# An antibody Fv against Lachnospiraceae HPr

The target is an HPr family protein from Lachnospiraceae, a family known as phosphate carriers in the bacterial phosphotransferase system. The binder, an antibody Fv, sits mainly on its β-strands and reaches a neighbouring loop and helix.

Target sequence: MEKQVVVGSSSGTYPKPISLLVQTASRFDSSIYLQKGSQTINVKSIVGVLGICLKSGDEITLYTSGRDEENALNRIEGFLSKM

Starting design: VH: EVQLVESGGGLVQPKGSLKLSCAASGFIFSKHSMNWVRQAPGKGLEWVARIWPKLMNYVTYYADSVKDRFTISRDDSQSMLYLQMNNLKTEDTAMYYCVRSVPSYWGQGTSVTVSS VL: DIQMTQSPASLSASVGETVTITCRASGNIHNNLAWFQQKQGKSPQLLVYNAKYLADGVPSRFSGSGSGTQYSLKINSLQPEDFGSYYCQHSSRSSWTFGGGTKLEIK

Structure prediction before any mutation:
């Protein structure tokens, strides 16, 4: 699955850690990739996610592929929208 | 400056074949899913076909109206998208647009007329 | 398959008026909805993605809203350049589905 996502911030609380994003993504069987500009990274890789430097307001593209791809897309989008 | 330039449209008889091309520039073509969308004269937009990027194994999808007659393909080394159209029908008459999925960008289109 | 019902099919309004165009989906589409403008003789241009986010360069008089099965495009203070056709679009993994379109004519 493919979807454009705007990275957001959590309201009324502190930001979610990047390690939690990677942990959440790693629970899915599907592959999960994130593209920002010319960079594409594996969301299951902490090094990749740190290297892309996600900020509130960033426009990115999510790609998911596998048997749970729709659930993976929805869960990771929900996470990114409320970082 | 993103550019998508379609070519290969023209006049063709029913049951004929035509191959459309789209030259892409200004972005890394191999990382994007690409589509063909058509618009019959005076009508709305109709999605025709999609091809996913290499990362997603080039998976293809087709509208039911064109399935088994049309083939979408791409050449990432040349940044080219293609639509092979076989067994053409008069209802295939339309402007055909090359479209990048995300972020959305549309070419100017190439006109296909299927008429006896 | 999700069906998109767009209304109205045509609309006439004066410069300075506010208009609303609606799309209804046959099932929940989870904000996977875009709005496009097509000026006569031109290709479609993206206005709104994910139901509510403006594309780059789109004037703030455009706004998208909605959730679930019902979505709207609102154009505040119509300008002469806003005349043309408007389409909603739902995206799934396998296909795009367009609404039937709305032709906006300026009086």
């Amino acid at each position: 699955m493919e979807k454009q996502v705007v990275v957001g911030s959590s309201s009324g609380t502190y930001p979610k850690p990047i390690s939690l994003l990677v942990q959440t993504a790693s629970r899915f069987d599907s592959s999960i990739y994130l593209q920002k500009g010319s960079q594409t990274i594996n969301v299951k890789s902490i090094v990749g996610v740190l290297g892309i430097c996600l900020k509130s307001g960033d426009e990115i593209t999510l790609y998911t592929s596998g048997r749970d791809e729709e659930n993976a897309l929805n869960r990771i989008e929900g996470f990114l929208s409320k970082m | 400056e993103v550019q998508l330039v379609e070519s290969g449209g023209g006049l063709v008889q029913p049951k004929g074949s035509l191959k459309l091309s789209c030259a892409a520039s200004g972005f890394i073509f191999s990382k994007h899913s690409m589509n063909w969308v058509r618009q019959a004269p005076g009508k709305g937009l109709e999605w025709v076909a999609r091809i996913w990027p290499k990362l997603m194994n080039y998976v293809t999808y087709y509208a039911d109206s064109v399935k088994d007659r049309f083939t979408i393909s791409r050449d990432d080394s040349q940044s080219m998208l293609y639509l092979q159209m076989n067994n053409l029908k008069t209802e295939d008459t339309a402007m055909y647009y090359c479209v990048r999925s995300v972020p959305s960008y549309w070419g100017q289109g190439t006109s296909v007329t299927v008429s006896s | 398959d999700i069906q998109m019902t767009q209304s109205p099919a045509s609309l006439s309004a004066s410069v300075g008026e506010t208009v609303t165009i609606t799309c209804r989906a046959s099932g929940n589409i989870h904000n996977n909805l875009a709005w496009f403008q097509q000026k006569q003789g031109k290709s479609p241009q993206l206005l709104v993605y994910n139901a509510k986010y403006l594309a780059d360069g789109v004037p703030s008089r455009f706004s998208g809203s909605g959730s679930g099965t019902q979505y709207s495009l609102k154009i505040n203070s119509l300008q002469p350049e806003d005349f043309g056709s408007y389409y909603c679009q739902h995206s799934s993994r396998s296909s795009w589905t367009f609404g039937g379109g709305t032709k906006l004519e300026i009086k």

Binder residues are marked HC (heavy chain) or LC (light chain), and unmarked residues belong to the target. Numbering is sequential along each chain, not by an antibody scheme. All structures and outcomes come from computed predictions, with nothing measured.

## Loops around the target's sheet

Step 1 pairs HC K31L with LC H30N. HC K31 hydrogen-bonds to the backbone of target S38 and, through its own backbone, to Y63. The backbone of LC H30 bonds to K3.

The variant is a keeper, predicted to bind the target better, and becomes the working design. HC L31 trades the S38 bond for packing against Q35, while both positions keep the bonds made by their backbones. HC R50 also gains a salt bridge to E2. Neither replacement can be credited alone.

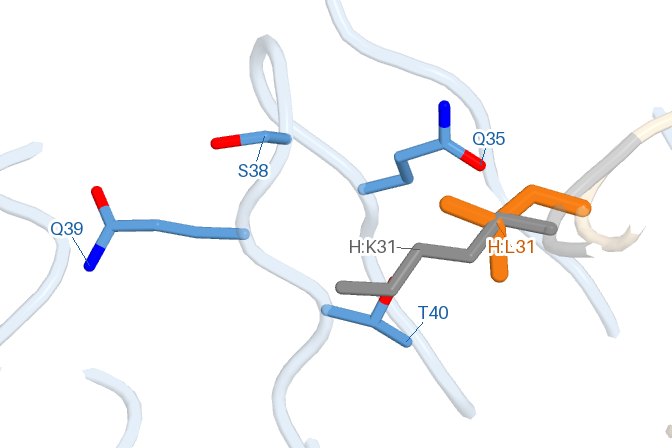
HC K31L near target Q35, S38, Q39 and T40, with the old side chain gray, the new one orange and target residues blue. Throughout, dashed lines are the polar contacts of just the one model drawn; some don't hold up in repeat predictions, and the text doesn't count them.

Step 2 makes HC V102I and LC R93K. HC V102, in CDR-H3, rests on E2, Q4 and T61, and LC R93, in CDR-L3, forms a salt bridge with E69.

When both are applied, contact with the target should strengthen, and both are carried forward. HC I102 additionally reaches K3, and LC K93 keeps the salt bridge while touching M1. The extra carbon of isoleucine may fill the space over the strands better, although HC R50 loses its bridge to E2.

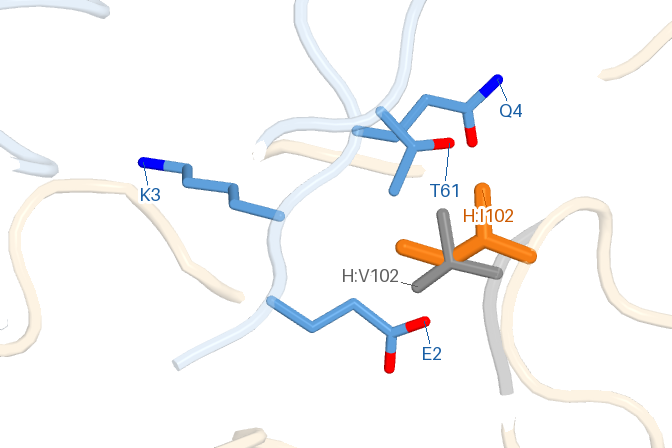
HC V102I against target E2, K3, Q4 and T61.

Step 3 tries HC M56L and LC N32H. HC M56 lies against Y63 and S65, while LC N32 only grazes K3.

The likely effect is that binding gets neither stronger nor weaker, so the working design stands. HC L56 contacts Y33 and Y63, and HC L31 loses its backbone bond to Y63. LC H32 leans on K3 and bonds to the E2 backbone. Gains and losses plausibly cancel.

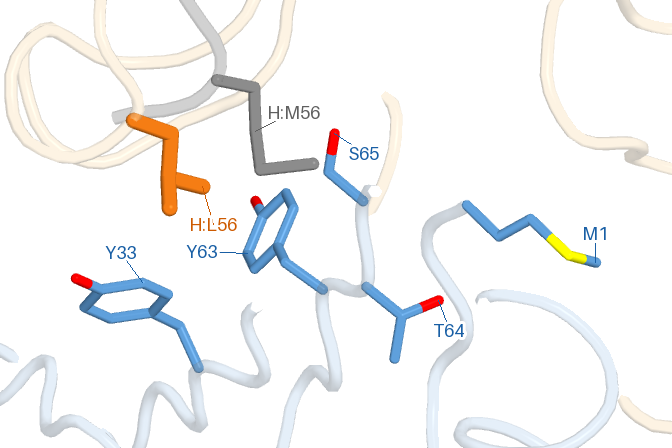
HC M56L among target M1, Y33, Y63, T64 and S65.

## CDR-H3 and the light-chain contacts

Step 4 combines HC I102P and LC N50D. HC I102 covers E2, K3, Q4 and T61, and LC N50 hydrogen-bonds to the Q4 backbone.

Under this pair, predicted affinity moves sharply downward, and it is dropped. The complex has no reliable pose from which to read contacts. Proline may distort CDR-H3, and aspartate lacks the hydrogen-bond donor of asparagine's side chain.

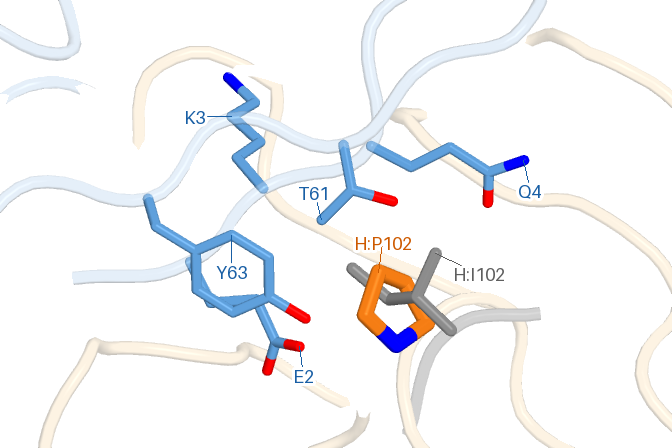
HC I102P laid onto the earlier design's pose, with target E2, K3, Q4, T61 and Y63.

Step 5 introduces LC N31L and LC K93L. LC N31 has no consistent partner, whereas LC K93 touches M1 and pairs with E69.

Summary for these replacements: a large predicted setback, not kept. LC L31 still finds no steady contact, and LC L93 retains M1 but cannot form the salt bridge. The lost charge pair is the likelier cause.

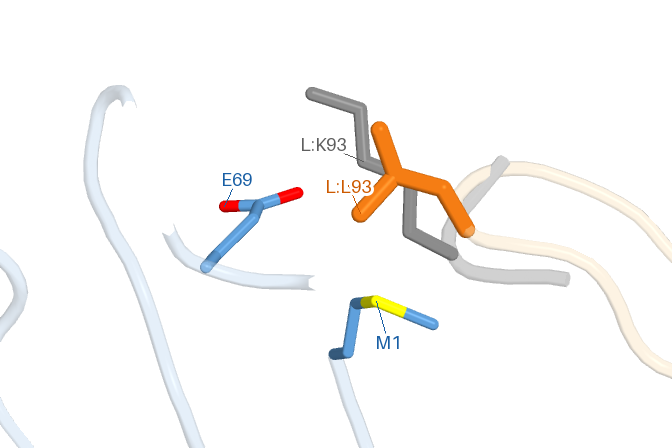
LC K93L beside target M1 and E69.

Step 6 is a single framework replacement, LC Y49F. The tyrosine lies over Q4 and V6 and hydrogen-bonds to E59.

The change is predicted to help binding and joins the working design. LC F49 keeps the packing and gives up the hydrogen bond. Only a hydroxyl is removed, so perhaps that bond does not repay the cost of taking polar groups out of water.

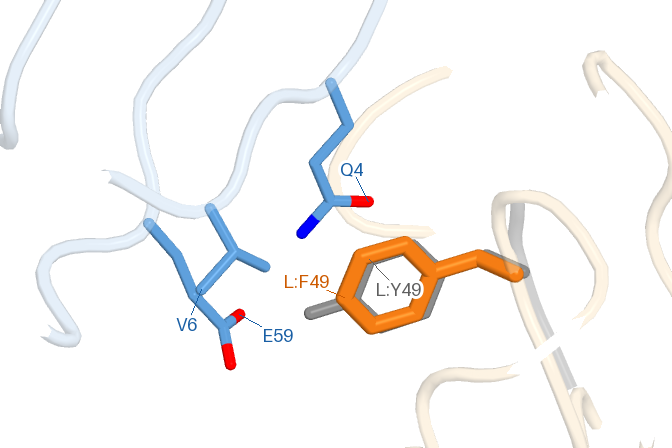
LC Y49F with target Q4, V6 and E59.

## The heavy-chain loops and their neighbours

Step 7 applies HC P53Y and HC I102K. HC P53 sits against Y63, and HC I102 against E2, K3, Q4 and T61.

This variant is one to drop, expected to bind far worse. Its placement on the target is uncertain. Burying a lysine charge or crowding Y63 with a large ring could each be responsible.

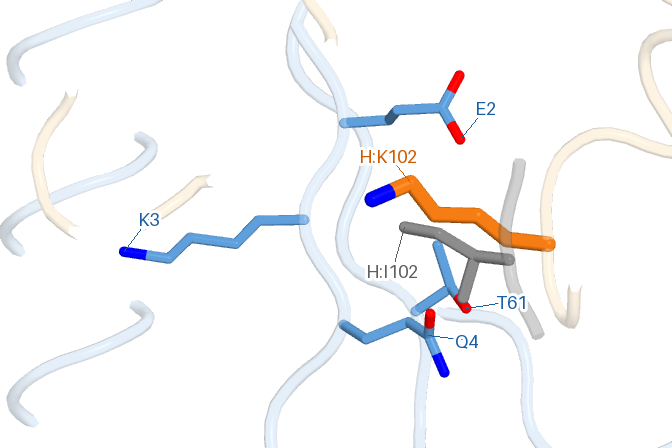
HC I102K with target E2, K3, Q4 and T61.

Step 8 makes HC S33T and HC L55W. HC S33 hydrogen-bonds to E2, and HC L55 contacts Y33 and Y63.

When these are applied, contact with the target should weaken, so neither is kept. HC T33 keeps its bond and adds packing against E2, and HC W55 extends to T40. However, HC L31 loses its backbone bonds to Q35 and Y63, and HC P53 leaves Y63. The added bulk seems to unseat neighbouring residues.

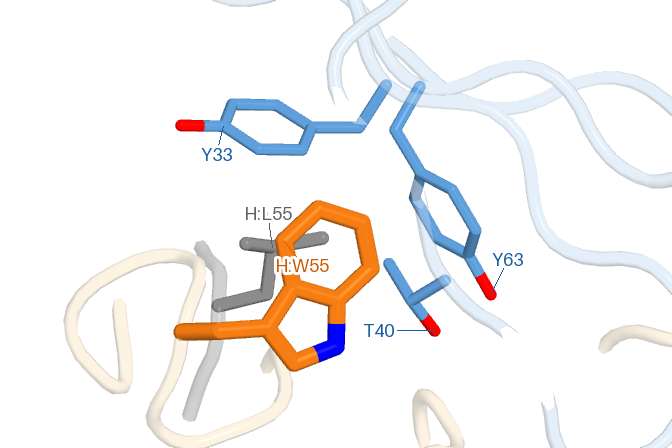
HC L55W near target Y33, T40 and Y63.

Step 9 tests HC L31K with LC N32H. In the working design, HC L31 touches S38 and bonds through its backbone to Q35 and Y63, while LC N32 rests against K3.

The likely effect is that binding stays about the same, and the pair is not adopted. HC K31 keeps those backbone bonds and adds bonds to T40 and the S38 backbone, and LC H32 stays on K3. Extra hydrogen bonds bring no evident gain here, which also cautions against crediting step 1 to leucine.

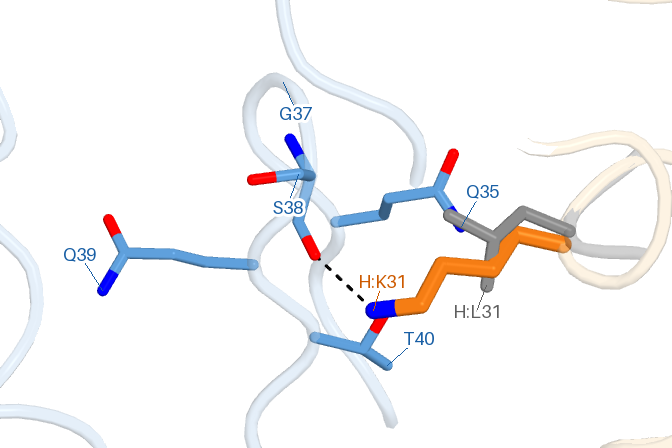
HC L31K beside target Q35, G37, S38, Q39 and T40.

Step 10 makes HC I102A alone, where isoleucine spans E2, K3, Q4 and T61.

Under this replacement, computed affinity moves steeply downward, and isoleucine stays. Alanine only brushes E2, Q4 and T61, and both HC P53 and HC L55 lose contact with Y63. This isolated change suggests that the larger side chain fills space over the sheet and helps seat CDR-H2.

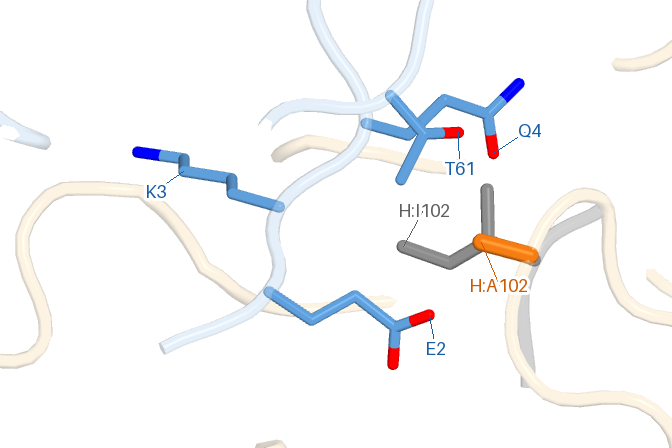
HC I102A over target E2, K3, Q4 and T61.

Step 11 pairs HC S33A with HC I102F. The serine bonds to E2, and the isoleucine occupies its patch on E2, K3, Q4 and T61.

Summary for this pair: a large modelled setback, discarded. No dependable binding geometry emerges. Phenylalanine may be too big for the patch, and alanine cannot make serine's hydrogen bond, but the effects cannot be separated.

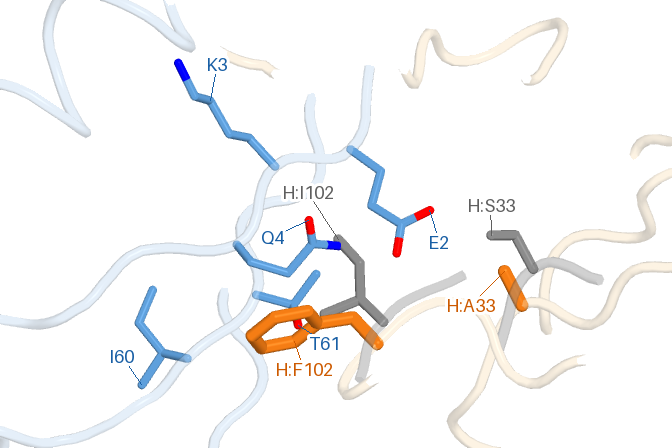
HC I102F and HC S33A with target E2, K3, Q4, I60 and T61.

Step 12 introduces HC M56K and LC N32Q. HC M56 contacts Y63 and S65, and LC N32 contacts K3.

The change is predicted to hurt binding badly and is set aside. The pose is too uncertain for contacts to explain why. Since leucine is tolerated at HC 56 in step 3, a charge may be unwelcome there, though the longer glutamine could also interfere.

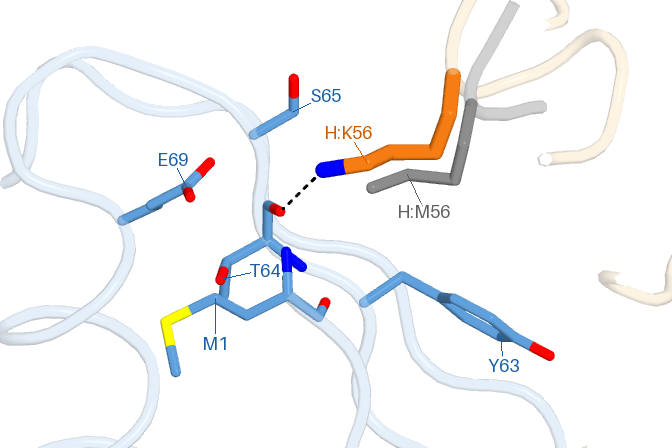
HC M56K near target M1, Y63, T64, S65 and E69.

## The helix edge and adjoining strands

Step 13 makes LC N31Q and LC K93E. LC N31 just skims K3, while LC K93 touches M1 and bridges to E69.

The variant is a drop, predicted to bind the target worse. LC Q31 remains marginal, and LC E93 keeps M1 but places a negative charge near E69. Together with step 5, this suggests a preference for positive charge at LC 93, although both steps also alter LC 31.

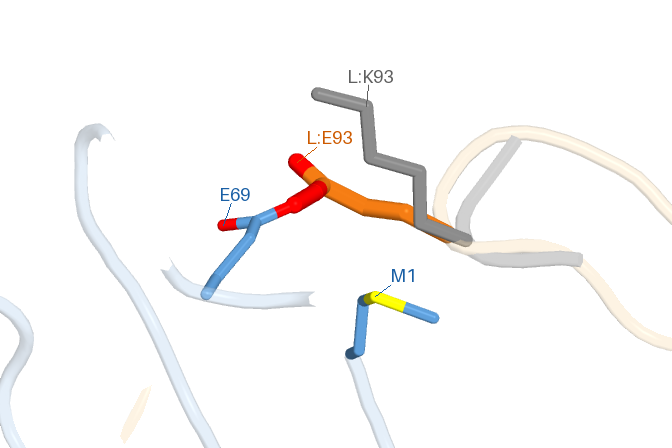
LC K93E beside target M1 and E69.

Step 14 tries LC N50Y, replacing the asparagine that bonds to the Q4 backbone.

When it is applied, contact with the target should weaken, so asparagine remains. The tyrosine lies on V5 and V6 and bonds to E77, but the Q4 bond disappears. The heavy chain gains contacts with E2 and T40 while losing some with Y63 and S65. The ring may shift the whole Fv, costing more than it adds.

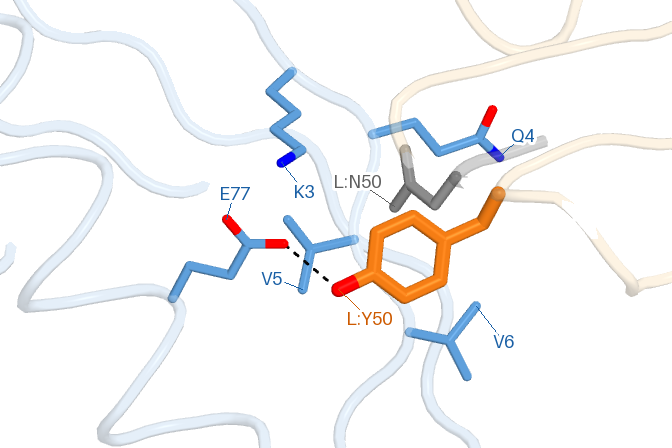
LC N50Y with target K3, Q4, V5, V6 and E77.

Step 15 combines HC P53L and LC Y53F. HC P53 touches Y63, and LC Y53 touches V6.

The likely effect is that binding gets stronger, and both enter the working design. Each new residue keeps the same partner. HC R50 regains its salt bridge to E2, while HC L31 loses its backbone bond to Y63. Better nonpolar packing is plausible, but the contacts do not show which replacement matters.

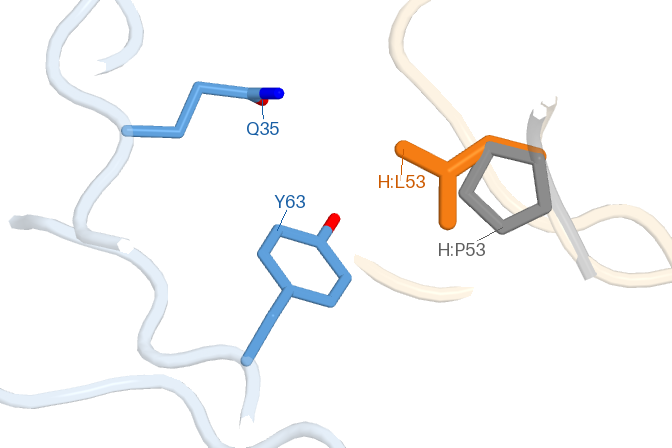
HC P53L beside target Q35 and Y63.

Step 16 applies HC S33Q and LC N50Q. HC S33 hydrogen-bonds to E2, and LC N50 to the Q4 backbone.

Under this pair, expected affinity moves far downward, and it is not kept. The Fv cannot be placed with confidence. Glutamine may be too long for either position, consistent with the larger residues tried in steps 8 and 14.

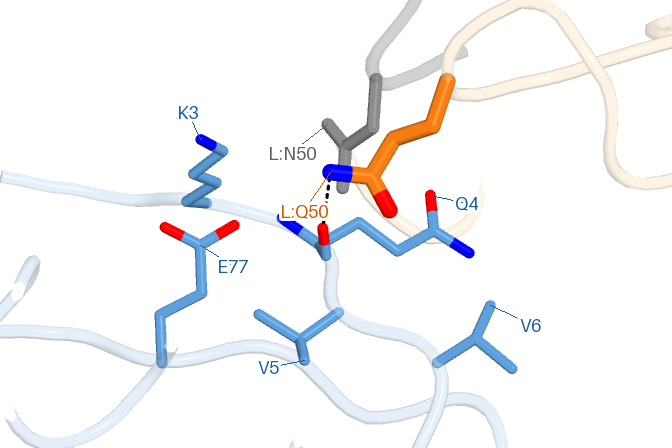
LC N50Q with target K3, Q4, V5, V6 and E77.

## The whole interface

The best design is the one from step 15, carrying HC K31L, HC P53L, HC V102I, LC H30N, LC Y49F, LC Y53F and LC R93K. It is predicted to bind far better than the start, with a confidently modelled interface.

Final design: VH: EVQLVESGGGLVQPKGSLKLSCAASGFIFSLHSMNWVRQAPGKGLEWVARIWLKLMNYVTYYADSVKDRFTISRDDSQSMLYLQMNNLKTEDTAMYYCVRSIPSYWGQGTSVTVSS VL: DIQMTQSPASLSASVGETVTITCRASGNINNNLAWFQQKQGKSPQLLVFNAKFLADGVPSRFSGSGSGTQYSLKINSLQPEDFGSYYCQHSSKSSWTFGGGTKLEIK

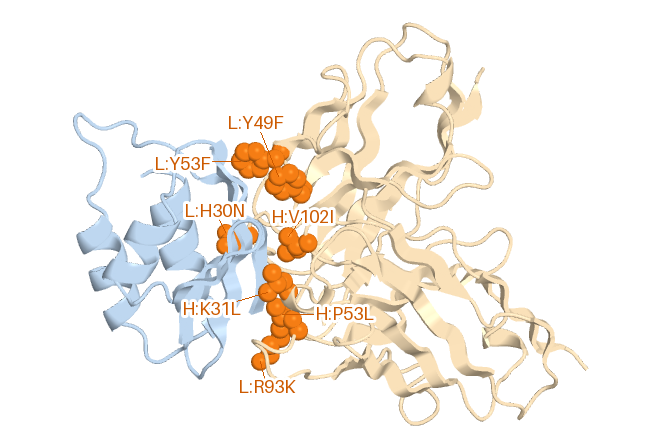
The final complex, with the target pale blue, the binder pale orange and side chains that differ from the start as orange spheres.

The predictions favor a medium-sized, branched hydrophobic residue at HC 102, with isoleucine covering target E2, K3, Q4 and T61. Around it, they favor nonpolar CDR-H2 side chains against Y63, and phenylalanine at LC 49, and possibly LC 53, over V6. The preferred designs keep short polar residues at HC 33 and LC 50, bonding to E2 and the Q4 backbone respectively, and a positive residue at LC 93 facing E69. HC 31 appears more tolerant.

The predictions most directly disfavor alanine at HC 102 and tyrosine at LC 50. Paired replacements also argue against proline, lysine or phenylalanine at HC 102, extra bulk at HC 33 or HC 55, lysine at HC 56, and losing the positive charge at LC 93. On this surface, side chains that fit without displacing their neighbours tend to fare better in the models than those that merely add contacts.